# Designing a minibinder against a ChsH2 zinc ribbon protein

The target is the ChsH2 rubredoxin-like zinc ribbon domain-containing protein from the Asgard group.

Target sequence: MSLYIDDKLKAVECNNCGHIRFPFREFCNKCQSTDVVPLPLGPKGKLMSYTVSHTRSMIGRLKPPYAYGVARFSTEKGVYVDVLGLVKTESSFDEIKINGEVEVVPDKSLTVFKMIGDVWK

Starting binder sequence: GLRELLEEILEAEVESRREARRFLRRIIRKIRRAVKGLKISVEIDGNDIYVTITDKNGYTYKASMHDYDGDGNIYVDALMALALLLKMYMQ

The predicted pose of the binder on its target:
Amino acid sequence: MSLYIDDKLKAVECNNCGHIRFPFREFCNKCQSTDVVPLPLGPKGKLMSYTVSHTRSMIGRLKPPYAYGVARFSTEKGVYVDVLGLVKTESSFDEIKINGEVEVVPDKSLTVFKMIGDVWK
Amino acid sequence: GLRELLEEILEAEVESRREARRFLRRIIRKIRRAVKGLKISVEIDGNDIYVTITDKNGYTYKASMHDYDGDGNIYVDALMALALLLKMYMQ
């Protein structure tokens, strides 16, 4: 089962009770309905929290140092979905900013986010 | 305080699943004692992790994680999720 759909995160939305959860499963864990659909999240989200790990055993096989964080994705109904994932940067962890913008990077095994540069605004 | 507990999670070096599970249970108890009215839920379902922190006013911080290719320790992943949510709460 892929974590991604159309280069976005693949969440589940329940047609019976409206519950939204990442990742996608073929049933709603809240009401047990199988009347569910994929809900794409992204490709852009907001970084809510992060840490840089310098230890080998923090996340499975990841080699330190690596950054991991929580990215927030908004839905059309005003509901947030927060997803944990690896935070990639172009050159340095100094690029990582709380409340900064991230973009989903499809990966075979992991949820991955790339910090994107400051926008004007 | 809570910041010291956060640092305890982030600096922990646990090697076995059993050790990590015990640490997760212990740290949750410590956090609950440190902050009156804080509700913490950690749900592990296969390789899916769901962490929720609810403050005394009912505001909820939650996140999910999937460790699809993790040959590692799911309880370490849960500790990471908890730590990151705790950082969000402390802001």

All structures and binding outcomes here are predicted by computation, not measured in a laboratory.

## 1. K62S and V76G

Together, K62S and V76G rank better than the starting design, and this variant becomes the running best. On the binder's third strand, Ser62 only grazes target Asp82, as the lysine did. On its third helix, Gly76 gives up most of the valine's contact with target Met58. Binder Ala63 and Met65 also lose their respective contacts with target Asp82 and Ile59. These losses do not explain the gain, and neither mutation can be credited alone.

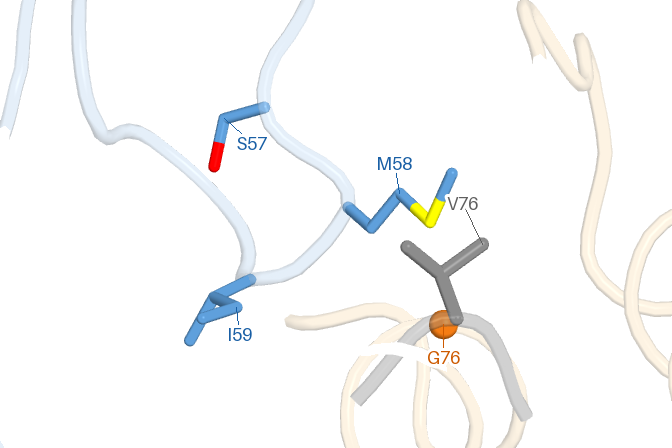
V76G with target Ser57, Met58 and Ile59, showing the old side chain in gray, the new one in orange and the target's residues in blue. Each close-up shows one of several predicted models, with close polar atoms joined by dashes; a bond that most other predictions lack is treated as absent in the text.

## 2. E43D and L84F

Combining E43D with L84F gives a large predicted loss. In the running best, binder Glu43 on the first strand forms a salt bridge with target Arg21. Binder Leu84, on the third helix, nestles among target Ser49, Tyr50, Thr51, Gly69, Val70 and Leu84. The variant cannot be placed reliably on the target. A shorter acid might miss the arginine, or the aromatic ring might crowd the leucine's pocket.

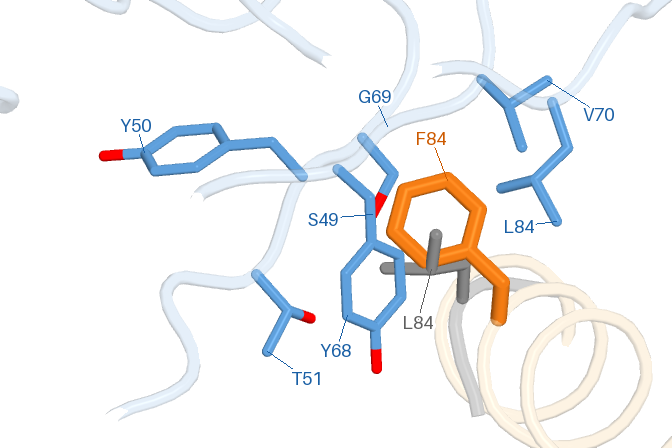
L84F with target Ser49, Tyr50, Thr51, Tyr68, Gly69, Val70 and Leu84.

## 3. M65V

M65V is expected to help and is carried forward. On the binder's third strand, methionine touches target Tyr68 and Leu84, whereas valine keeps only the leucine contact. Neighboring binder Ser64 gains packing against target Phe22. Valine's branched side chain favors strands, so it may steady this segment while remaining a suitable hydrophobic partner.

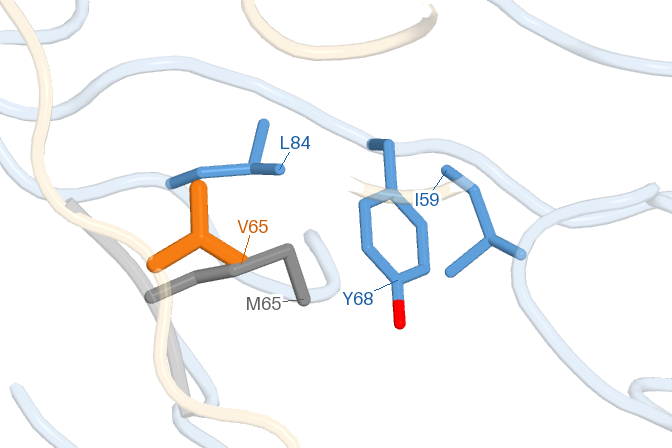
M65V with target Ile59, Tyr68 and Leu84.

## 4. N73D

N73D scores about level with the running best and is not kept. In a binder loop, Asn73 hydrogen-bonds to the backbone of target Met58. Aspartate bonds instead to the backbone of target Ile59 and rests against that residue, while binder Leu84 loses touch with target Leu84. One backbone partner seems about as useful as the other.

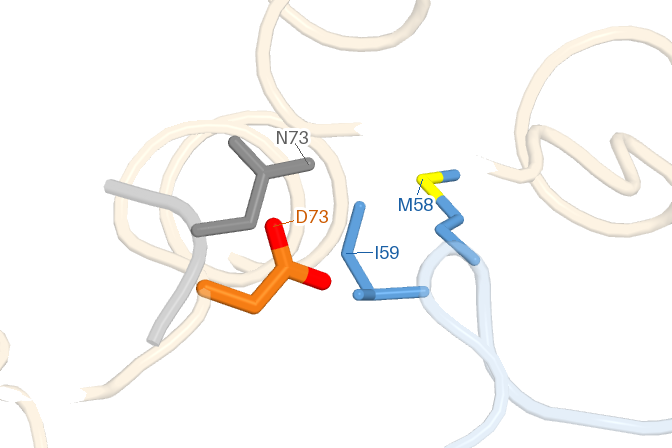
N73D beside target Met58 and Ile59.

## 5. L84F

On its own, L84F ranks far worse than the running best. Binder Leu84 is surrounded by target strand residues, including Tyr50, Tyr68 and Val70, and with phenylalanine no dependable complex emerges. The likely reason is that a larger, rigid ring does not fit. This mutation could account for the loss in variant 2, leaving the effect of E43D unknown.

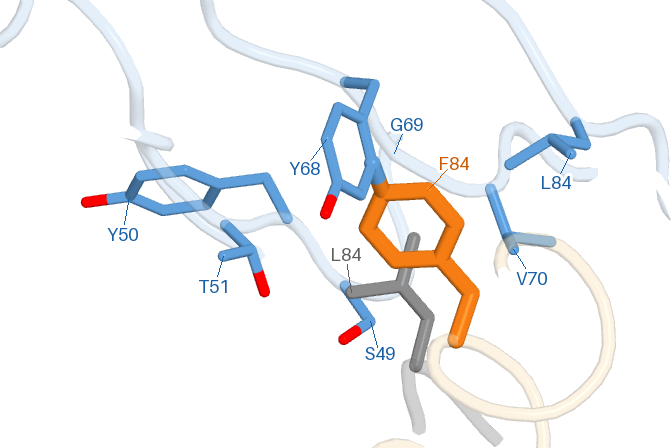
L84F among target Ser49, Tyr50, Thr51, Tyr68, Gly69, Val70 and Leu84.

## 6. A63Y

A large predicted loss follows from A63Y. Binder Ala63, on the third strand, sits against target Val70, but the tyrosine variant has no trustworthy bound arrangement to examine. Where a single methyl group already reaches the target, a phenol ring probably forces the two surfaces apart.

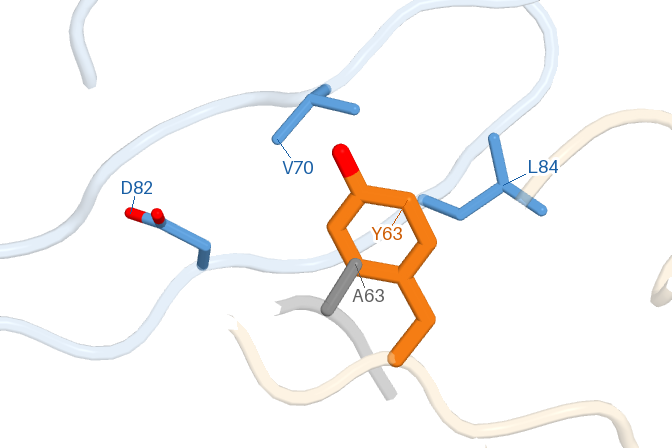
A63Y with target Val70, Asp82 and Leu84.

## 7. E13M and Y50A

The variant carrying E13M and Y50A scores far below the running best. Binder loop position 13 only brushes target Thr55 with either side chain. On the second strand, binder Tyr50 lies against target Arg21, which alanine scarcely reaches. New hydrogen bonds from binder Tyr68 and Asp69 to target Ser109 do not compensate, and the two chains' Leu84 residues separate. Aromatic rings pack well against arginine, so removing the ring is a plausible cause, though it is not isolated.

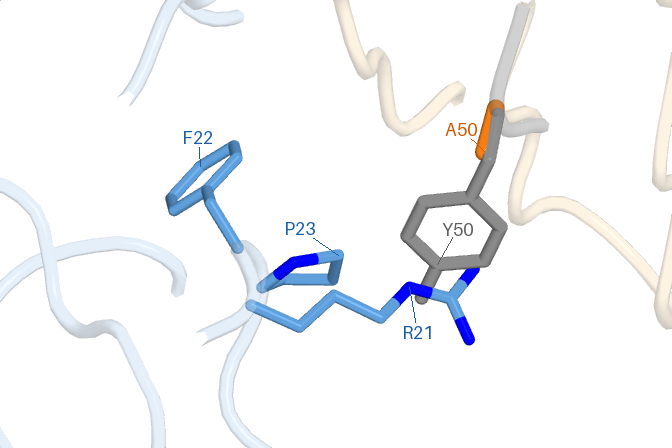
Y50A with target Arg21, Phe22 and Pro23.

## 8. S64L and D71H

S64L with D71H is expected to hurt greatly. Binder Ser64 pairs its backbone with target Asp82 and Leu84, while its hydroxyl bonds to the backbone of target Phe22 and Asp82. Leucine preserves the strand pairing and touches target Phe22 and Pro23, but has no hydroxyl. In the following binder loop, His71 stays against target Arg61 without the aspartate's salt bridge. The bridge from binder Asp45 to target Arg25 also disappears. Lost polar interactions may explain the result, with either mutation or both responsible.

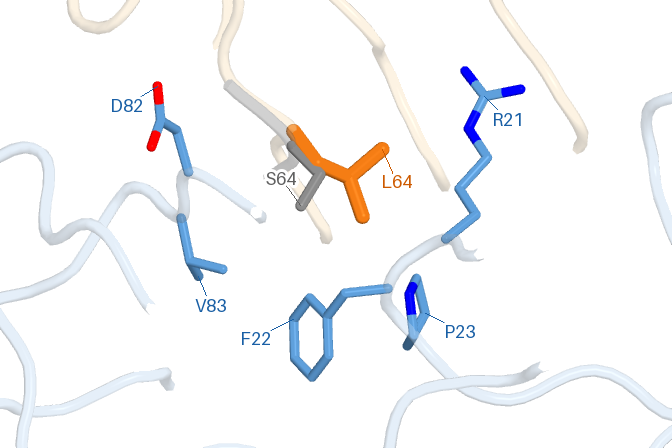
S64L with target Arg21, Phe22, Pro23, Asp82 and Val83.

## 9. K87T

K87T ranks far worse than the running best. From the third helix, binder Lys87 donates a hydrogen bond to the backbone of target Tyr50. Threonine loses that bond and makes only glancing contact with target Ser49. It appears too short to span the gap, and its branching is also less suited to a helix.

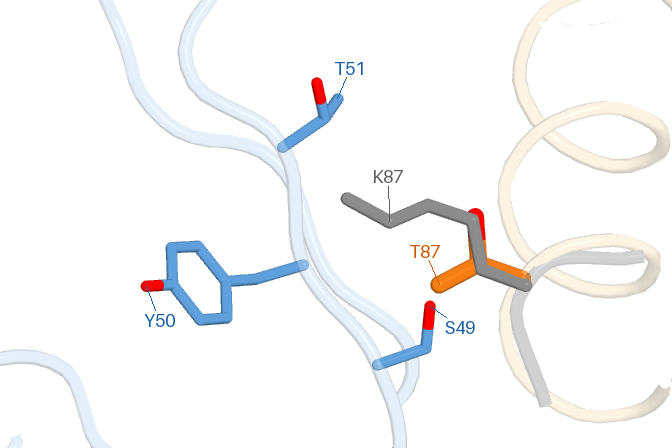
K87T beside target Ser49, Tyr50 and Thr51.

## 10. L84N

L84N brings a predicted loss, though a smaller one than L84F. Asparagine stays in the pocket, hydrogen-bonding to target Ser49 and Thr51 and to the backbone of target Tyr50 and Tyr68. However, it lacks the leucine's packing against target Thr51, Tyr68 and Gly69. Burying an amide means stripping away its water, and the new bonds apparently do not repay that cost and the poorer fit.

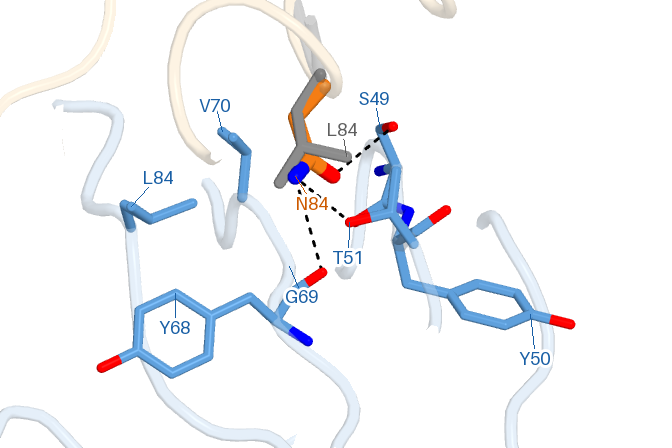
L84N among target Ser49, Tyr50, Thr51, Tyr68, Gly69, Val70 and Leu84.

## 11. A63W

With A63W, the design scores far below the running best. Tryptophan replaces the small binder side chain facing target Val70, and the binder's position again becomes uncertain. Both aromatic replacements suggest that there is little room here, right beside the strand pairing made by binder Ser64.

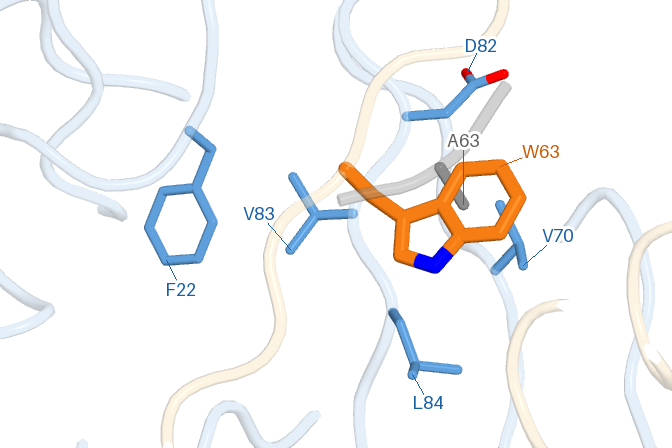
A63W with target Phe22, Val70, Asp82, Val83 and Leu84.

## 12. E13D and Y50L

The pair E13D and Y50L is expected to hurt. Binder Asp13 trades a faint contact with target Thr55 for a hydrogen bond to target Ser57. Binder Leu50 loses the tyrosine's contact with target Arg21 and finds no lasting partner. As in variant 7, the result hints that the ring matters, but both variants also change binder position 13 and lose the contact between the two Leu84 residues.

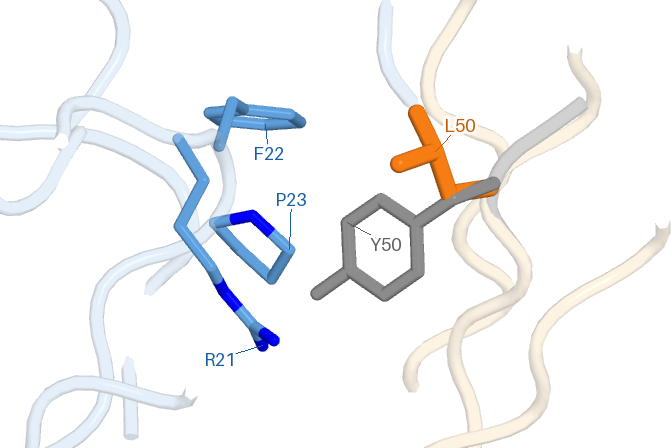
Y50L with target Arg21, Phe22 and Pro23.

## 13. V65A

V65A leaves the ranking essentially unchanged, so the running best keeps valine. Either side chain at this binder strand position reaches target Leu84. Because alanine does about as well without favoring strands, the earlier gain from M65V probably owes more to removing a long, flexible methionine than to adding a branched residue.

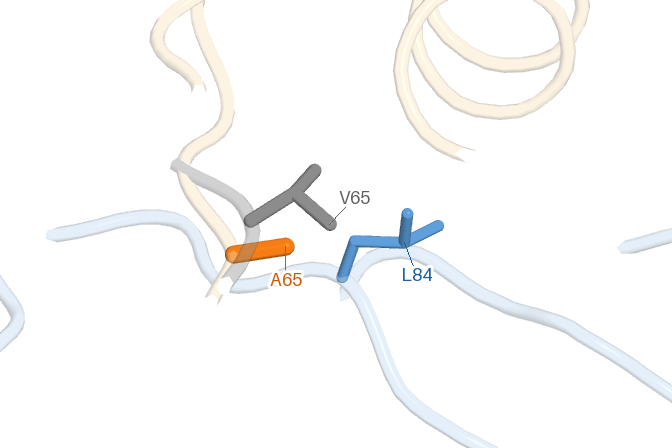
V65A beside target Leu84.

## 14. M80R and A81D

M80R and A81D together produce a large predicted loss. On the third helix, binder Arg80 retains the methionine's contacts with target Ile59 and Tyr68, and binder Asp81 presses more closely on target Leu84 than alanine does. Elsewhere, packing against target Thr51, Phe22 and Ser109 is lost. Both mutations put charge against largely nonpolar side chains, a likely penalty that cannot be divided between them.

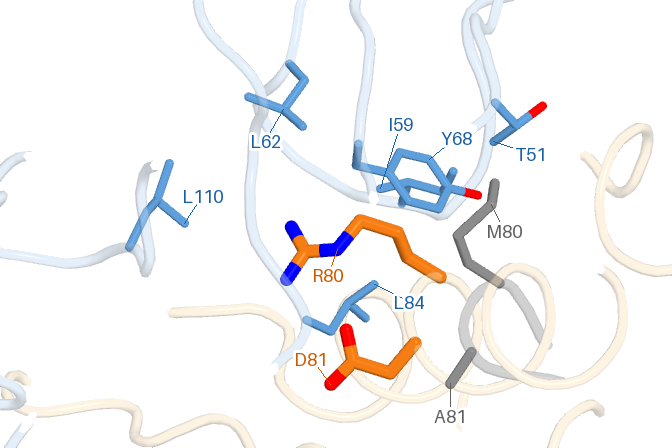
M80R and A81D with target Thr51, Ile59, Leu62, Tyr68, Leu84 and Leu110.

## 15. N73I and Q91L

The variant with N73I and Q91L ranks worse than the running best. Binder Ile73 leans on target Gly60 and Arg61 in place of the hydrogen bond to the target Met58 backbone, and binder Val14 loses contact with that methionine. At the binder's C-terminus, Leu91 gives up the glutamine's marginal contacts with target Met48 and Ile98. A preference for hydrogen bonding at binder position 73 would fit the neutral N73D result, although Q91L may contribute.

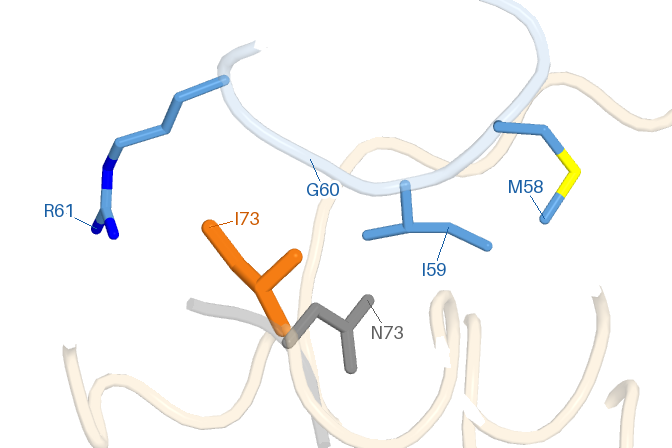
N73I with target Met58, Ile59, Gly60 and Arg61.

## 16. L79S

L79S gives a large predicted gain and joins the running best. On the third helix, binder Leu79 touches target Met58, whereas serine has no persistent target contact. Elsewhere, binder Tyr50 gains a hydrogen bond to the target Phe22 backbone, binder His66 meets that same residue, and binder Asp67 meets target Leu110. Binder Ser64 releases target Phe22, and the two Leu84 residues part. The benefit appears indirect, perhaps because a smaller side chain lets the binder settle differently.

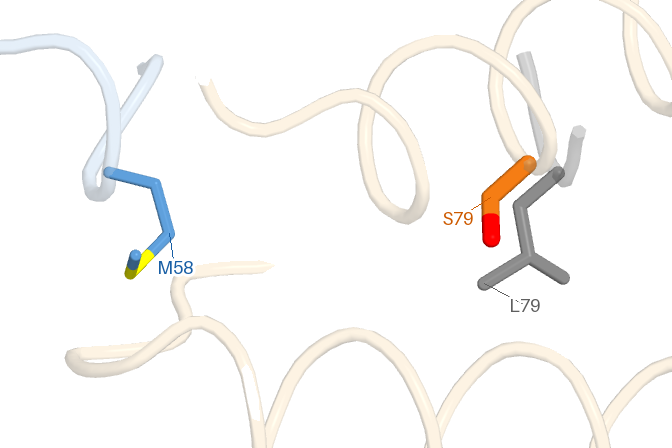
L79S beside target Met58.

## The final design and what the predictions favor

Variant 16 is the overall best. It carries K62S, M65V, V76G and L79S, ranks far better than the start, and has a confidently predicted interface.

Final binder sequence: GLRELLEEILEAEVESRREARRFLRRIIRKIRRAVKGLKISVEIDGNDIYVTITDKNGYTYSASVHDYDGDGNIYGDASMALALLLKMYMQ

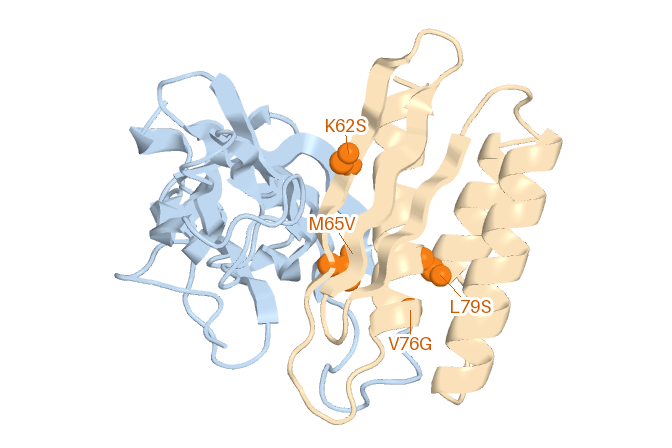
The whole final complex, with the target in pale blue, the binder in pale orange and side chains that differ from the start as orange spheres.

The predictions favor an interface built on the binder's third helix and third strand. On the helix, binder Leu84 fills the pocket around target Tyr50, Tyr68 and Val70, where it is preferred to a bulkier ring or a polar amide. Binder Lys87 supplies a long hydrogen-bond donor to the target backbone. Binder positions 80 and 81 are best left nonpolar, judging from one joint change.

On the strand, binder Ser64 pairs its backbone with target Asp82 and Leu84. Its neighbors do best when compact: alanine at 63, and valine or alanine at 65. Paired mutations give weaker support for keeping binder Tyr50 against target Arg21, along with serine at 64, aspartate at 71 and a hydrogen-bonding side chain at 73. In the final model, binder Glu43, Asp48 and Asp69 also form salt bridges with target Arg21, Arg25 and Arg61, respectively.

Near target Met58, the predictions favor less bulk, with serine at binder position 79 and possibly glycine at 76. They weigh most clearly against aromatic rings at binder positions 63 and 84, a short threonine at 87, and charges introduced together at 80 and 81.